# Reading a Three-Helix Binder Against an S-Protein Homolog

The target is an S-protein homolog from Acereae, the plant group that includes the maples; the sequence shown may be one domain of a longer protein. S-protein homologs are a family of plant proteins related to the self-incompatibility proteins of poppy.

Target sequence: MNTENFVEARFYQNDATVKIYNDLGPDTTLMINCNSKNDDLGTHYLKYKQHLDWSFSLSIFGNTKYWCNMFWNNKRYENFYPFDMLRTNDGARGYRDYDLCDTCAWRITNDGGYRYHNKLNFEEWVKVYNW

The site is built mostly from loops. It includes Tyr12 and Asn14, the stretch from Leu58 to Thr64, Met85 to Arg87, Tyr98 to Asp102, and Leu120. It mixes greasy and aromatic side chains with exposed backbone and acidic residues, Asp99 and Asp102.

The binder is a 94-residue minibinder with three helices. Helix 2 lies across the centre of the site, with helices 1 and 3 contributing at its edges.

Starting binder sequence: MKELIKVIKQLMKMKTGKKGDPITDEQKNILLVLILGLKKEAKKIKDEEKKIKQLEKLEKIADFIRGNEVTQKEYKKILKELDEIAQEIEKALQ

The structures and outcomes here are all computed: each effect is a structure prediction model's judgement of the interface, and no experiment has confirmed any of them. Each design is compared with the baseline, meaning the best design so far.

## 1. Asn29, Gly37 and Lys43

On helix 2, what follows from Asn29 to Thr, Gly37 to Thr and Lys43 to His together?

The trio is predicted to destabilize the complex, so the baseline stays as it was. The binder's Asn29 side chain hydrogen-bonds to the target backbone at Ser59, Ile60 and Gly62; Thr29 only packs against Ile60. Lys43 forms a salt bridge with Asp102, which His43 does not replace. Thr37 does gain a hydrogen bond to Asn14. The lost polar contacts probably outweigh that gain, though the three effects cannot be separated.

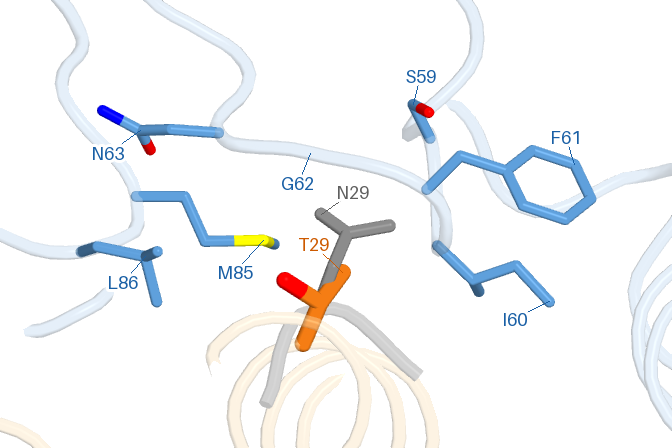
Asn29 to Thr, old side chain in gray and new one in orange, with target residues Ser59, Ile60, Phe61, Gly62, Asn63, Met85 and Leu86 in blue. These views use one predicted model apiece and draw its polar contacts as dashes; the text counts only contacts that most of the models share.

## 2. Val7 and Gln10

Both residues sit on helix 1. How does the complex respond to Val7 to Ala with Gln10 to Glu?

The modelled interface improves, and both replacements are carried into the new baseline. The local contacts do not explain why. Val7 packs against the target's Ala9 and Tyr12, while Ala7 makes only marginal contact. Gln10 packs on Glu8, and Glu10 barely meets it. Elsewhere, the backbone of Val33 gains a hydrogen bond to Asn14, but Asn29 loses two of its three hydrogen bonds. The cause stays open.

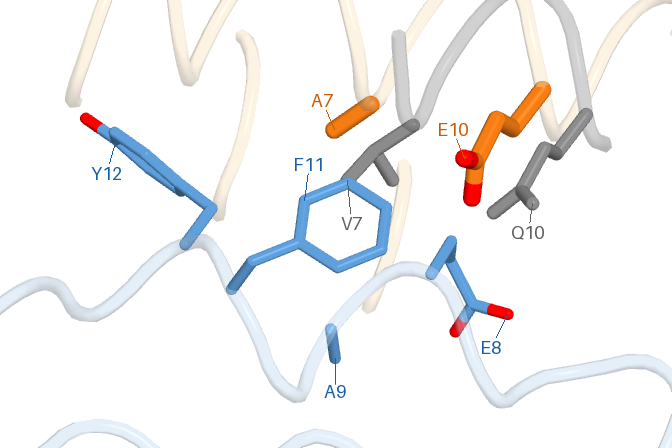
Val7 to Ala and Gln10 to Glu near target residues Glu8, Ala9, Phe11 and Tyr12.

## 3. Glu10, Leu32 and Arg66

What if one residue changes on each helix: Glu10 to His, Leu32 to Ile and Arg66 to Asn?

This design scores far below the baseline and is set aside. On helix 3, the Arg66 side chain hydrogen-bonds to the target backbone at Asp84 and Met85 and packs on Arg87 and Leu100, despite the like charge of Arg87. Asn66 keeps none of this and touches Tyr98 instead. His10 gains a hydrogen bond to Asn5, and Ile32 still packs against Met85 and Leu100. The shorter side chain at 66 may be part of the problem, but the set does not isolate it.

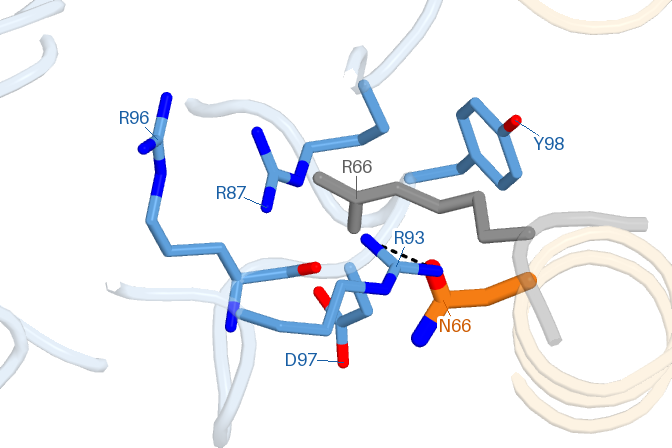
Arg66 to Asn, with the old binder laid onto the new pose, near target residues Arg87, Arg93, Arg96, Asp97 and Tyr98.

## 4. Asn29 and Glu56

Does it matter if Asn29 becomes Val on helix 2 while Glu56 becomes Phe on helix 3?

Hardly: predicted binding is about level with the baseline, which is kept. In this baseline Asn29 packs on Ile60 and Leu86 and hydrogen-bonds to the backbone of Gly62. Val29 keeps the packing and loses the hydrogen bond. Phe56 packs on Leu120, which Glu56 only grazes. A polar loss and a hydrophobic gain may roughly cancel.

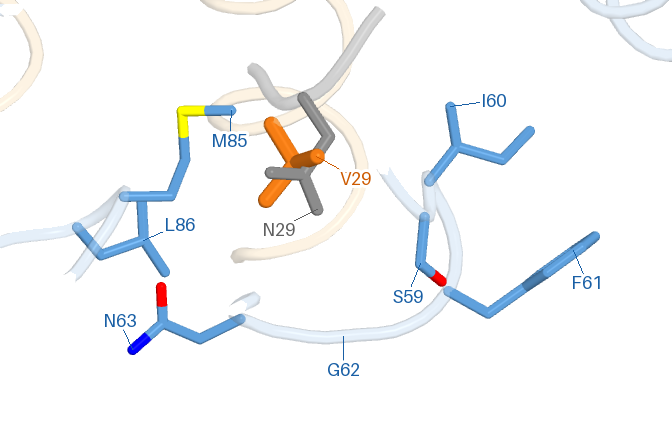
Asn29 to Val near target residues Ser59, Ile60, Phe61, Gly62, Asn63, Met85 and Leu86.

## 5. Glu26, Val33 and Arg66

Consider Glu26 to Gln and Val33 to Phe on helix 2, with Arg66 to Phe on helix 3. Where does the trio lead?

It is predicted to stabilize the complex, and all three replacements join the baseline. Val33 packs on Tyr12 and Leu58; Phe33 reaches Asn14, Leu58, Ser59 and Ile60, and its backbone keeps the hydrogen bond to Asn14. Phe66 gives up Arg66's hydrogen bonds but still packs on Arg87 and Leu100. Gln26 keeps Phe61 and loses Phe6. The broader aromatic surface at 33 plausibly helps, although the credit belongs to the set.

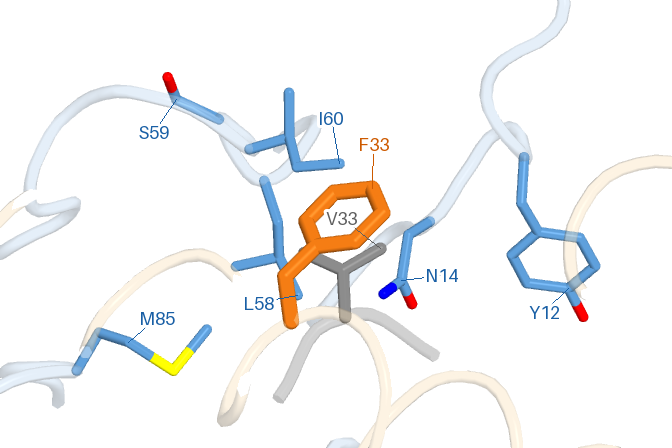
Val33 to Phe near target residues Tyr12, Asn14, Leu58, Ser59, Ile60 and Met85.

## 6. Leu4, Gly37 and Glu41

How do Leu4 to Ile on helix 1, and Gly37 to Glu with Glu41 to Ser on helix 2, fare as a set?

They are predicted to diminish binding, and none is kept. Leu4 and Glu41 both pack on the target's Tyr12, and Glu41 also hydrogen-bonds to it. Neither Ile4 nor Ser41 holds a steady contact. Glu37 gains a hydrogen bond and packing at Asn14, yet the backbone of Phe33 loses its own bond to that residue. Weaker contact around Tyr12 may explain the drop, with no single replacement to blame.

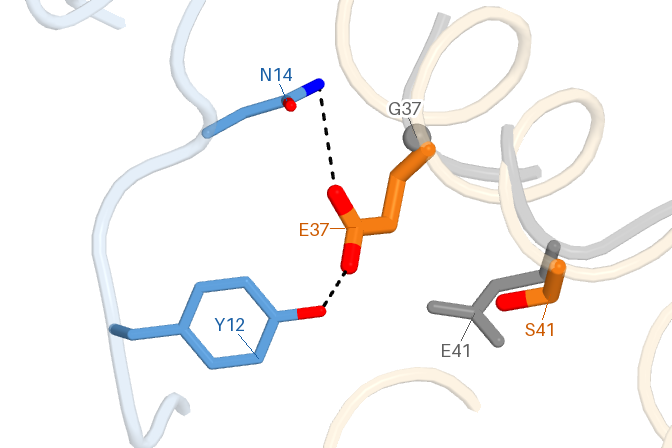
Gly37 to Glu and Glu41 to Ser near target residues Tyr12 and Asn14.

## 7. Glu41 and Lys43

Near the end of helix 2, can Glu41 become Ile and Lys43 become Glu?

The pair leaves the prediction essentially unchanged, so the baseline stands. That is surprising on contacts alone. Ile41 only skims Tyr12, where Glu41 hydrogen-bonds and packs, and Glu43 gives up the salt bridge between Lys43 and Asp102. The one listed gain is a hydrogen bond from the Glu59 side chain to the backbone of Leu120. Whether it compensates is unclear.

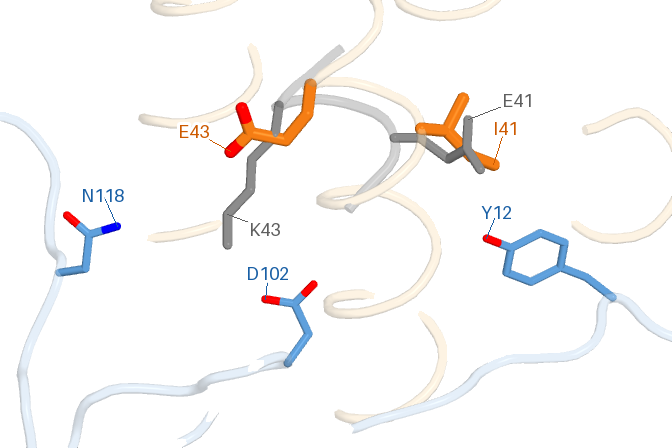
Glu41 to Ile and Lys43 to Glu near target residues Tyr12, Asp102 and Asn118.

## 8. Asp25 and Gly37

What becomes of helix 2 with Asp25 to Leu at its start and Gly37 to Pro further along?

The modelled interface deteriorates badly, and the baseline is retained. Leu25 packs on Leu86 just as Asp25 does, and position 37 makes little contact either way. The losses lie elsewhere: Glu3 and Leu4 come away from Tyr12, and Leu36 from Asp102. Proline fits poorly inside a helix, so Pro37 may disturb the helix itself, but the pair does not prove it.

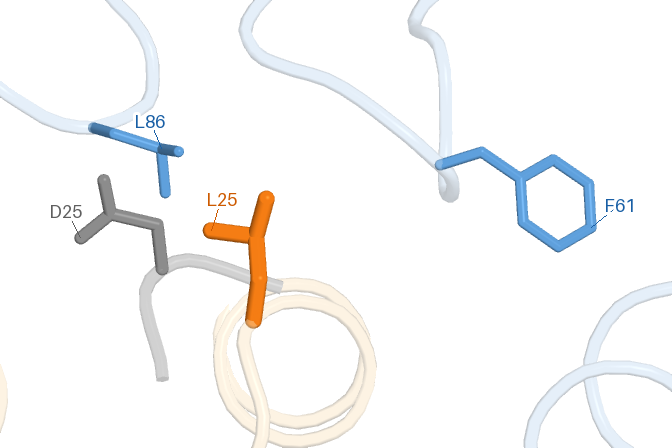
Asp25 to Leu near target residues Phe61 and Leu86.

## 9. Phe33

Phe33 sits mid-helix 2, against the target's loops. What does Phe33 to Gln do by itself?

It scores below the baseline and is not adopted. Gln33 keeps the backbone hydrogen bond to Asn14 and the packing on Leu58, and its side chain adds a hydrogen bond to the backbone of Ser59. It loses the packing on Asn14, Ser59 and Ile60. Because this is a single replacement, the drop can be assigned to position 33: the polar gain apparently does not repay the lost aromatic surface.

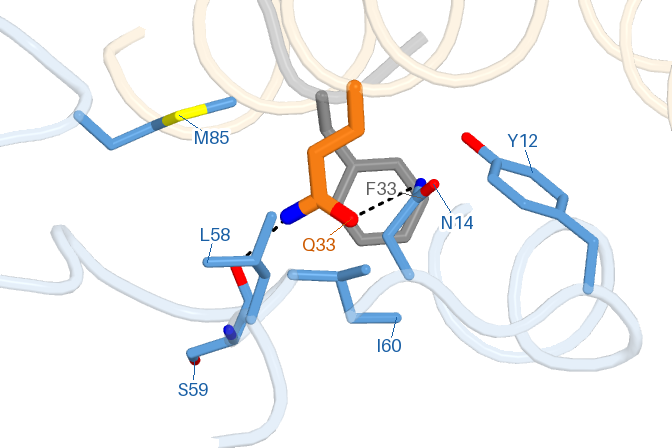
Phe33 to Gln near target residues Tyr12, Asn14, Leu58, Ser59, Ile60 and Met85.

## 10. Phe33 and Phe66

What if both aromatics change, Phe33 to Asn and Phe66 to Trp?

The pair is predicted to destabilize the complex, and the baseline keeps both phenylalanines. Asn33 retains the backbone hydrogen bond to Asn14 and adds one from its side chain, but the packing on Asn14, Leu58, Ser59 and Ile60 disappears. Trp66 still packs on Arg87 and Leu100 and gains a hydrogen bond to the backbone of Met85. The small polar side chain at 33 is the likelier weakness, though Trp66 is not cleared.

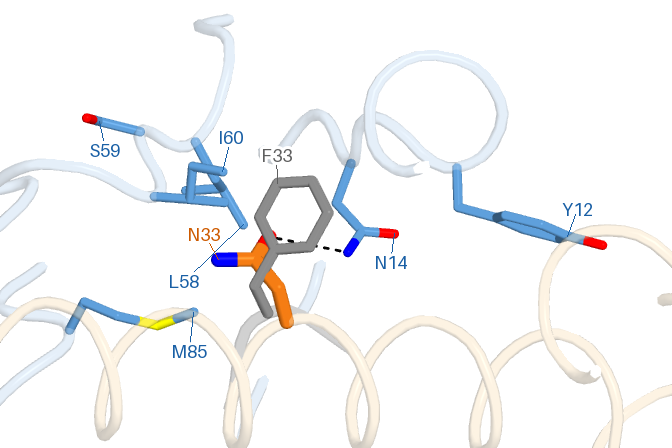
Phe33 to Asn near target residues Tyr12, Asn14, Leu58, Ser59, Ile60 and Met85.

## 11. Ala7 and Lys39

Can the complex take Ala7 to Ile on helix 1 together with Lys39 to Met on helix 2?

The prediction falls far below the baseline, and the pair is rejected. The model no longer places the binder with confidence, so there are no new contacts to interpret. In the baseline, Ala7 has no steady contact, while the Lys39 side chain hydrogen-bonds to the backbone of Leu100. Methionine cannot supply that bond, which may matter, but Ile7 could also contribute.

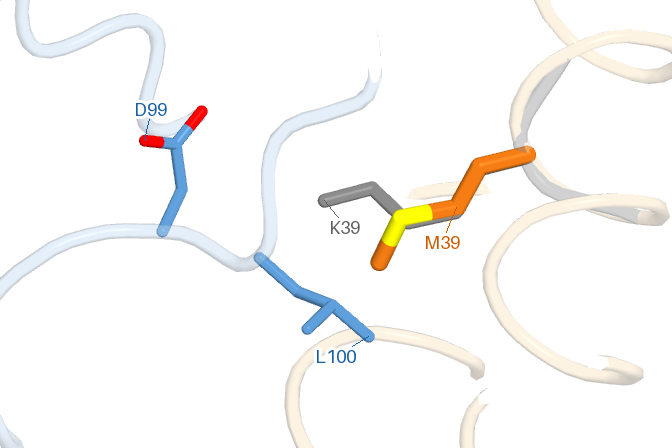
Lys39 to Met, laid onto the earlier design's pose, near target residues Asp99 and Leu100.

## 12. Leu4, Lys28 and Glu56

How do Leu4 to Met, Lys28 to Phe and Glu56 to Asp, one on each helix, work together?

Very poorly: the trio is predicted to diminish binding greatly, and the baseline is unchanged. Again the binder has no reliable placement. Before the change, Leu4 packs on Tyr12, Lys28 on Leu86 and Glu56 on Leu120. With three contact points altered and no trustworthy new pose, the cause cannot be narrowed down.

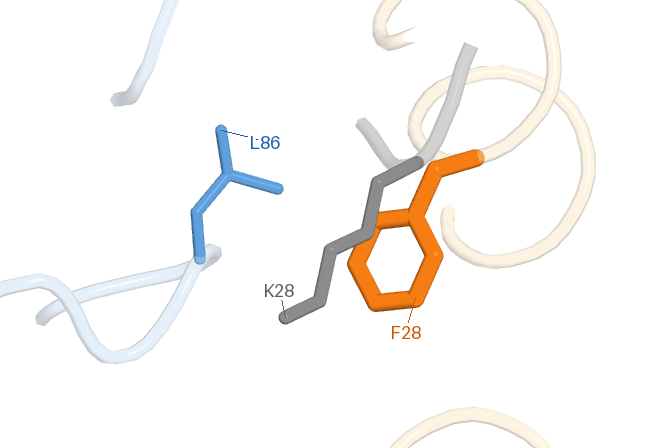
Lys28 to Phe near target residue Leu86.

## 13. Ile30

Ile30, on helix 2, packs on the target's Ile60. What happens when Ile30 to Ala is the only replacement?

It is predicted to boost binding, and Ala30 enters the baseline. The backbone at 30 now hydrogen-bonds with the backbone of Ile60, and Ala30 packs on Phe61, as do Leu11 and Asn29. A smaller side chain may let the helix settle closer to this loop. Less side chain can therefore accompany more contact.

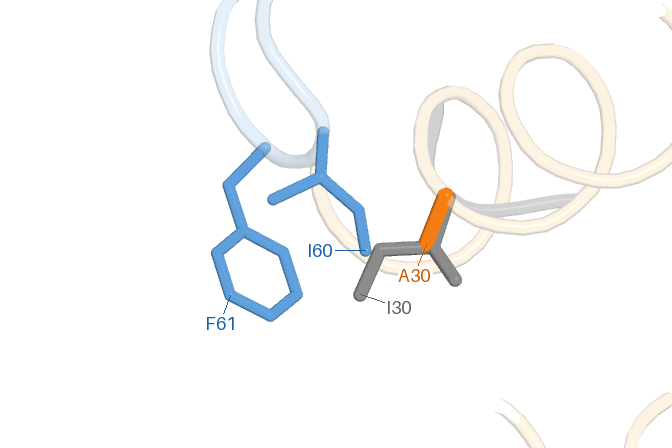
Ile30 to Ala near target residues Ile60 and Phe61.

## 14. Ala7, Glu10 and Leu36

Do Ala7 to Val and Glu10 to Phe on helix 1, with Leu36 to Val on helix 2, shift the balance?

They make no real difference to the prediction, and the baseline remains. Leu36 packs on Met85, Leu100, Cys101 and Asp102; Val36 keeps Leu100 and Asp102 and picks up Leu58. Val7 makes only light contact and Phe10 none that is steady. Lys39 gains a salt bridge with Asp99, so small gains and losses may offset.

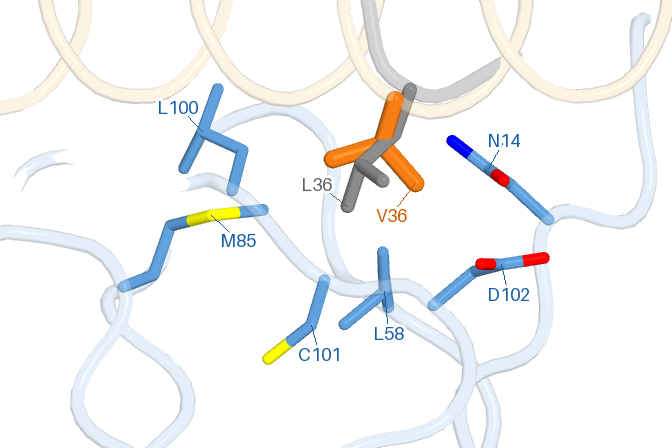
Leu36 to Val near target residues Asn14, Leu58, Met85, Leu100, Cys101 and Asp102.

## 15. Ile52

On helix 3, is Ile52 to Tyr a meaningful change?

Not by this prediction, which stays level with the baseline; Ile52 is kept. Both side chains pack on Leu120. The contact seems to accept either an aliphatic or an aromatic residue.

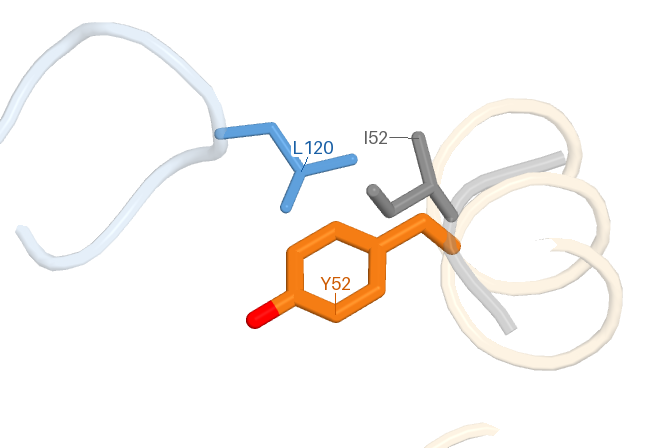
Ile52 to Tyr near target residue Leu120.

## 16. Asn29 and Leu36

Would more bulk on helix 2 help, with Asn29 to Leu and Leu36 to Phe?

The modelled interface deteriorates, and neither replacement is carried forward. Leu29 touches six target residues, from Ile60 to Leu86, but loses Asn29's hydrogen bonds to the backbone of Ser59, Ile60 and Gly62. Phe36 also spreads over more residues. Meanwhile Ala30 loses its backbone hydrogen bond with Ile60. The added bulk may shift the helix, so more contact is not automatically better.

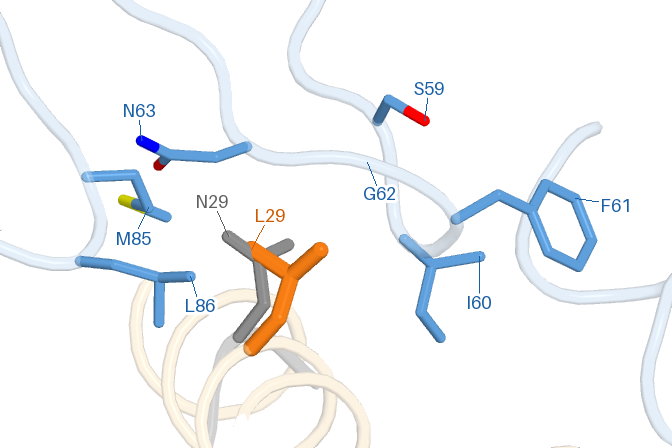
Asn29 to Leu near target residues Ser59, Ile60, Phe61, Gly62, Asn63, Met85 and Leu86.

## The best design and what the target wants

The best design carries Val7 to Ala, Gln10 to Glu, Glu26 to Gln, Ile30 to Ala, Val33 to Phe and Arg66 to Phe. It is predicted to bind far better than the start.

Final binder sequence: MKELIKAIKELMKMKTGKKGDPITDQQKNALLFLILGLKKEAKKIKDEEKKIKQLEKLEKIADFIFGNEVTQKEYKKILKELDEIAQEIEKALQ

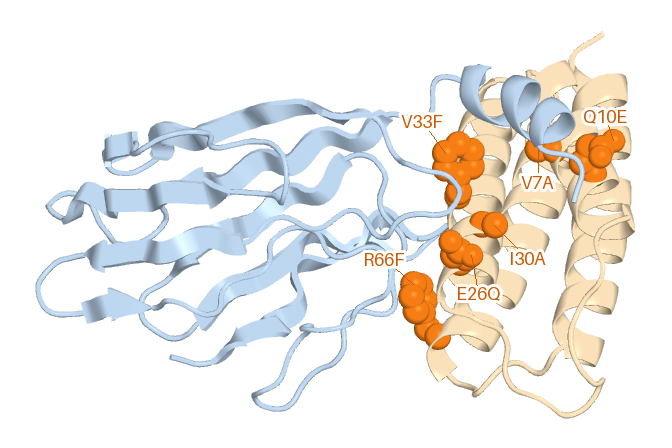
The whole final complex, target in pale blue and binder in pale orange, with the side chains that differ from the start as orange spheres.

The predictions favor a helix 2 that sits close to the target's loops. Position 33 wants a broad aromatic: Phe arrives in an improved set, Gln alone is worse, and Asn is worse alongside Trp66. Position 30 favors small Ala over Ile, the clearest single gain.

Position 29 suits Asn, which can hydrogen-bond to the loop backbone. Thr and Leu appear in weaker sets, but Val is tolerated beside Phe56, so the need is not absolute. At 36, Leu works and Val passes in a neutral set, while Phe falls in a weaker pair. Lys39 is worth keeping for its bond at Leu100, though its loss is tested only together with Ile7. Lys43 pairs with Asp102, yet a neutral design lacks that salt bridge.

On helix 3, position 66 seems to want a side chain large enough to cover Arg87 and Leu100; Asn appears in a much weaker set, and Trp is unresolved. Position 52 needs only a hydrophobic or aromatic partner for Leu120. On helix 1, Leu4 packs on Tyr12, and its replacements occur only in weaker sets.

The main cautions are against trading aromatic surface at 33 for polar groups, adding bulk along helix 2 just to gain contacts, and replacing Gly37, whose Thr, Glu and Pro versions all sit in weaker sets.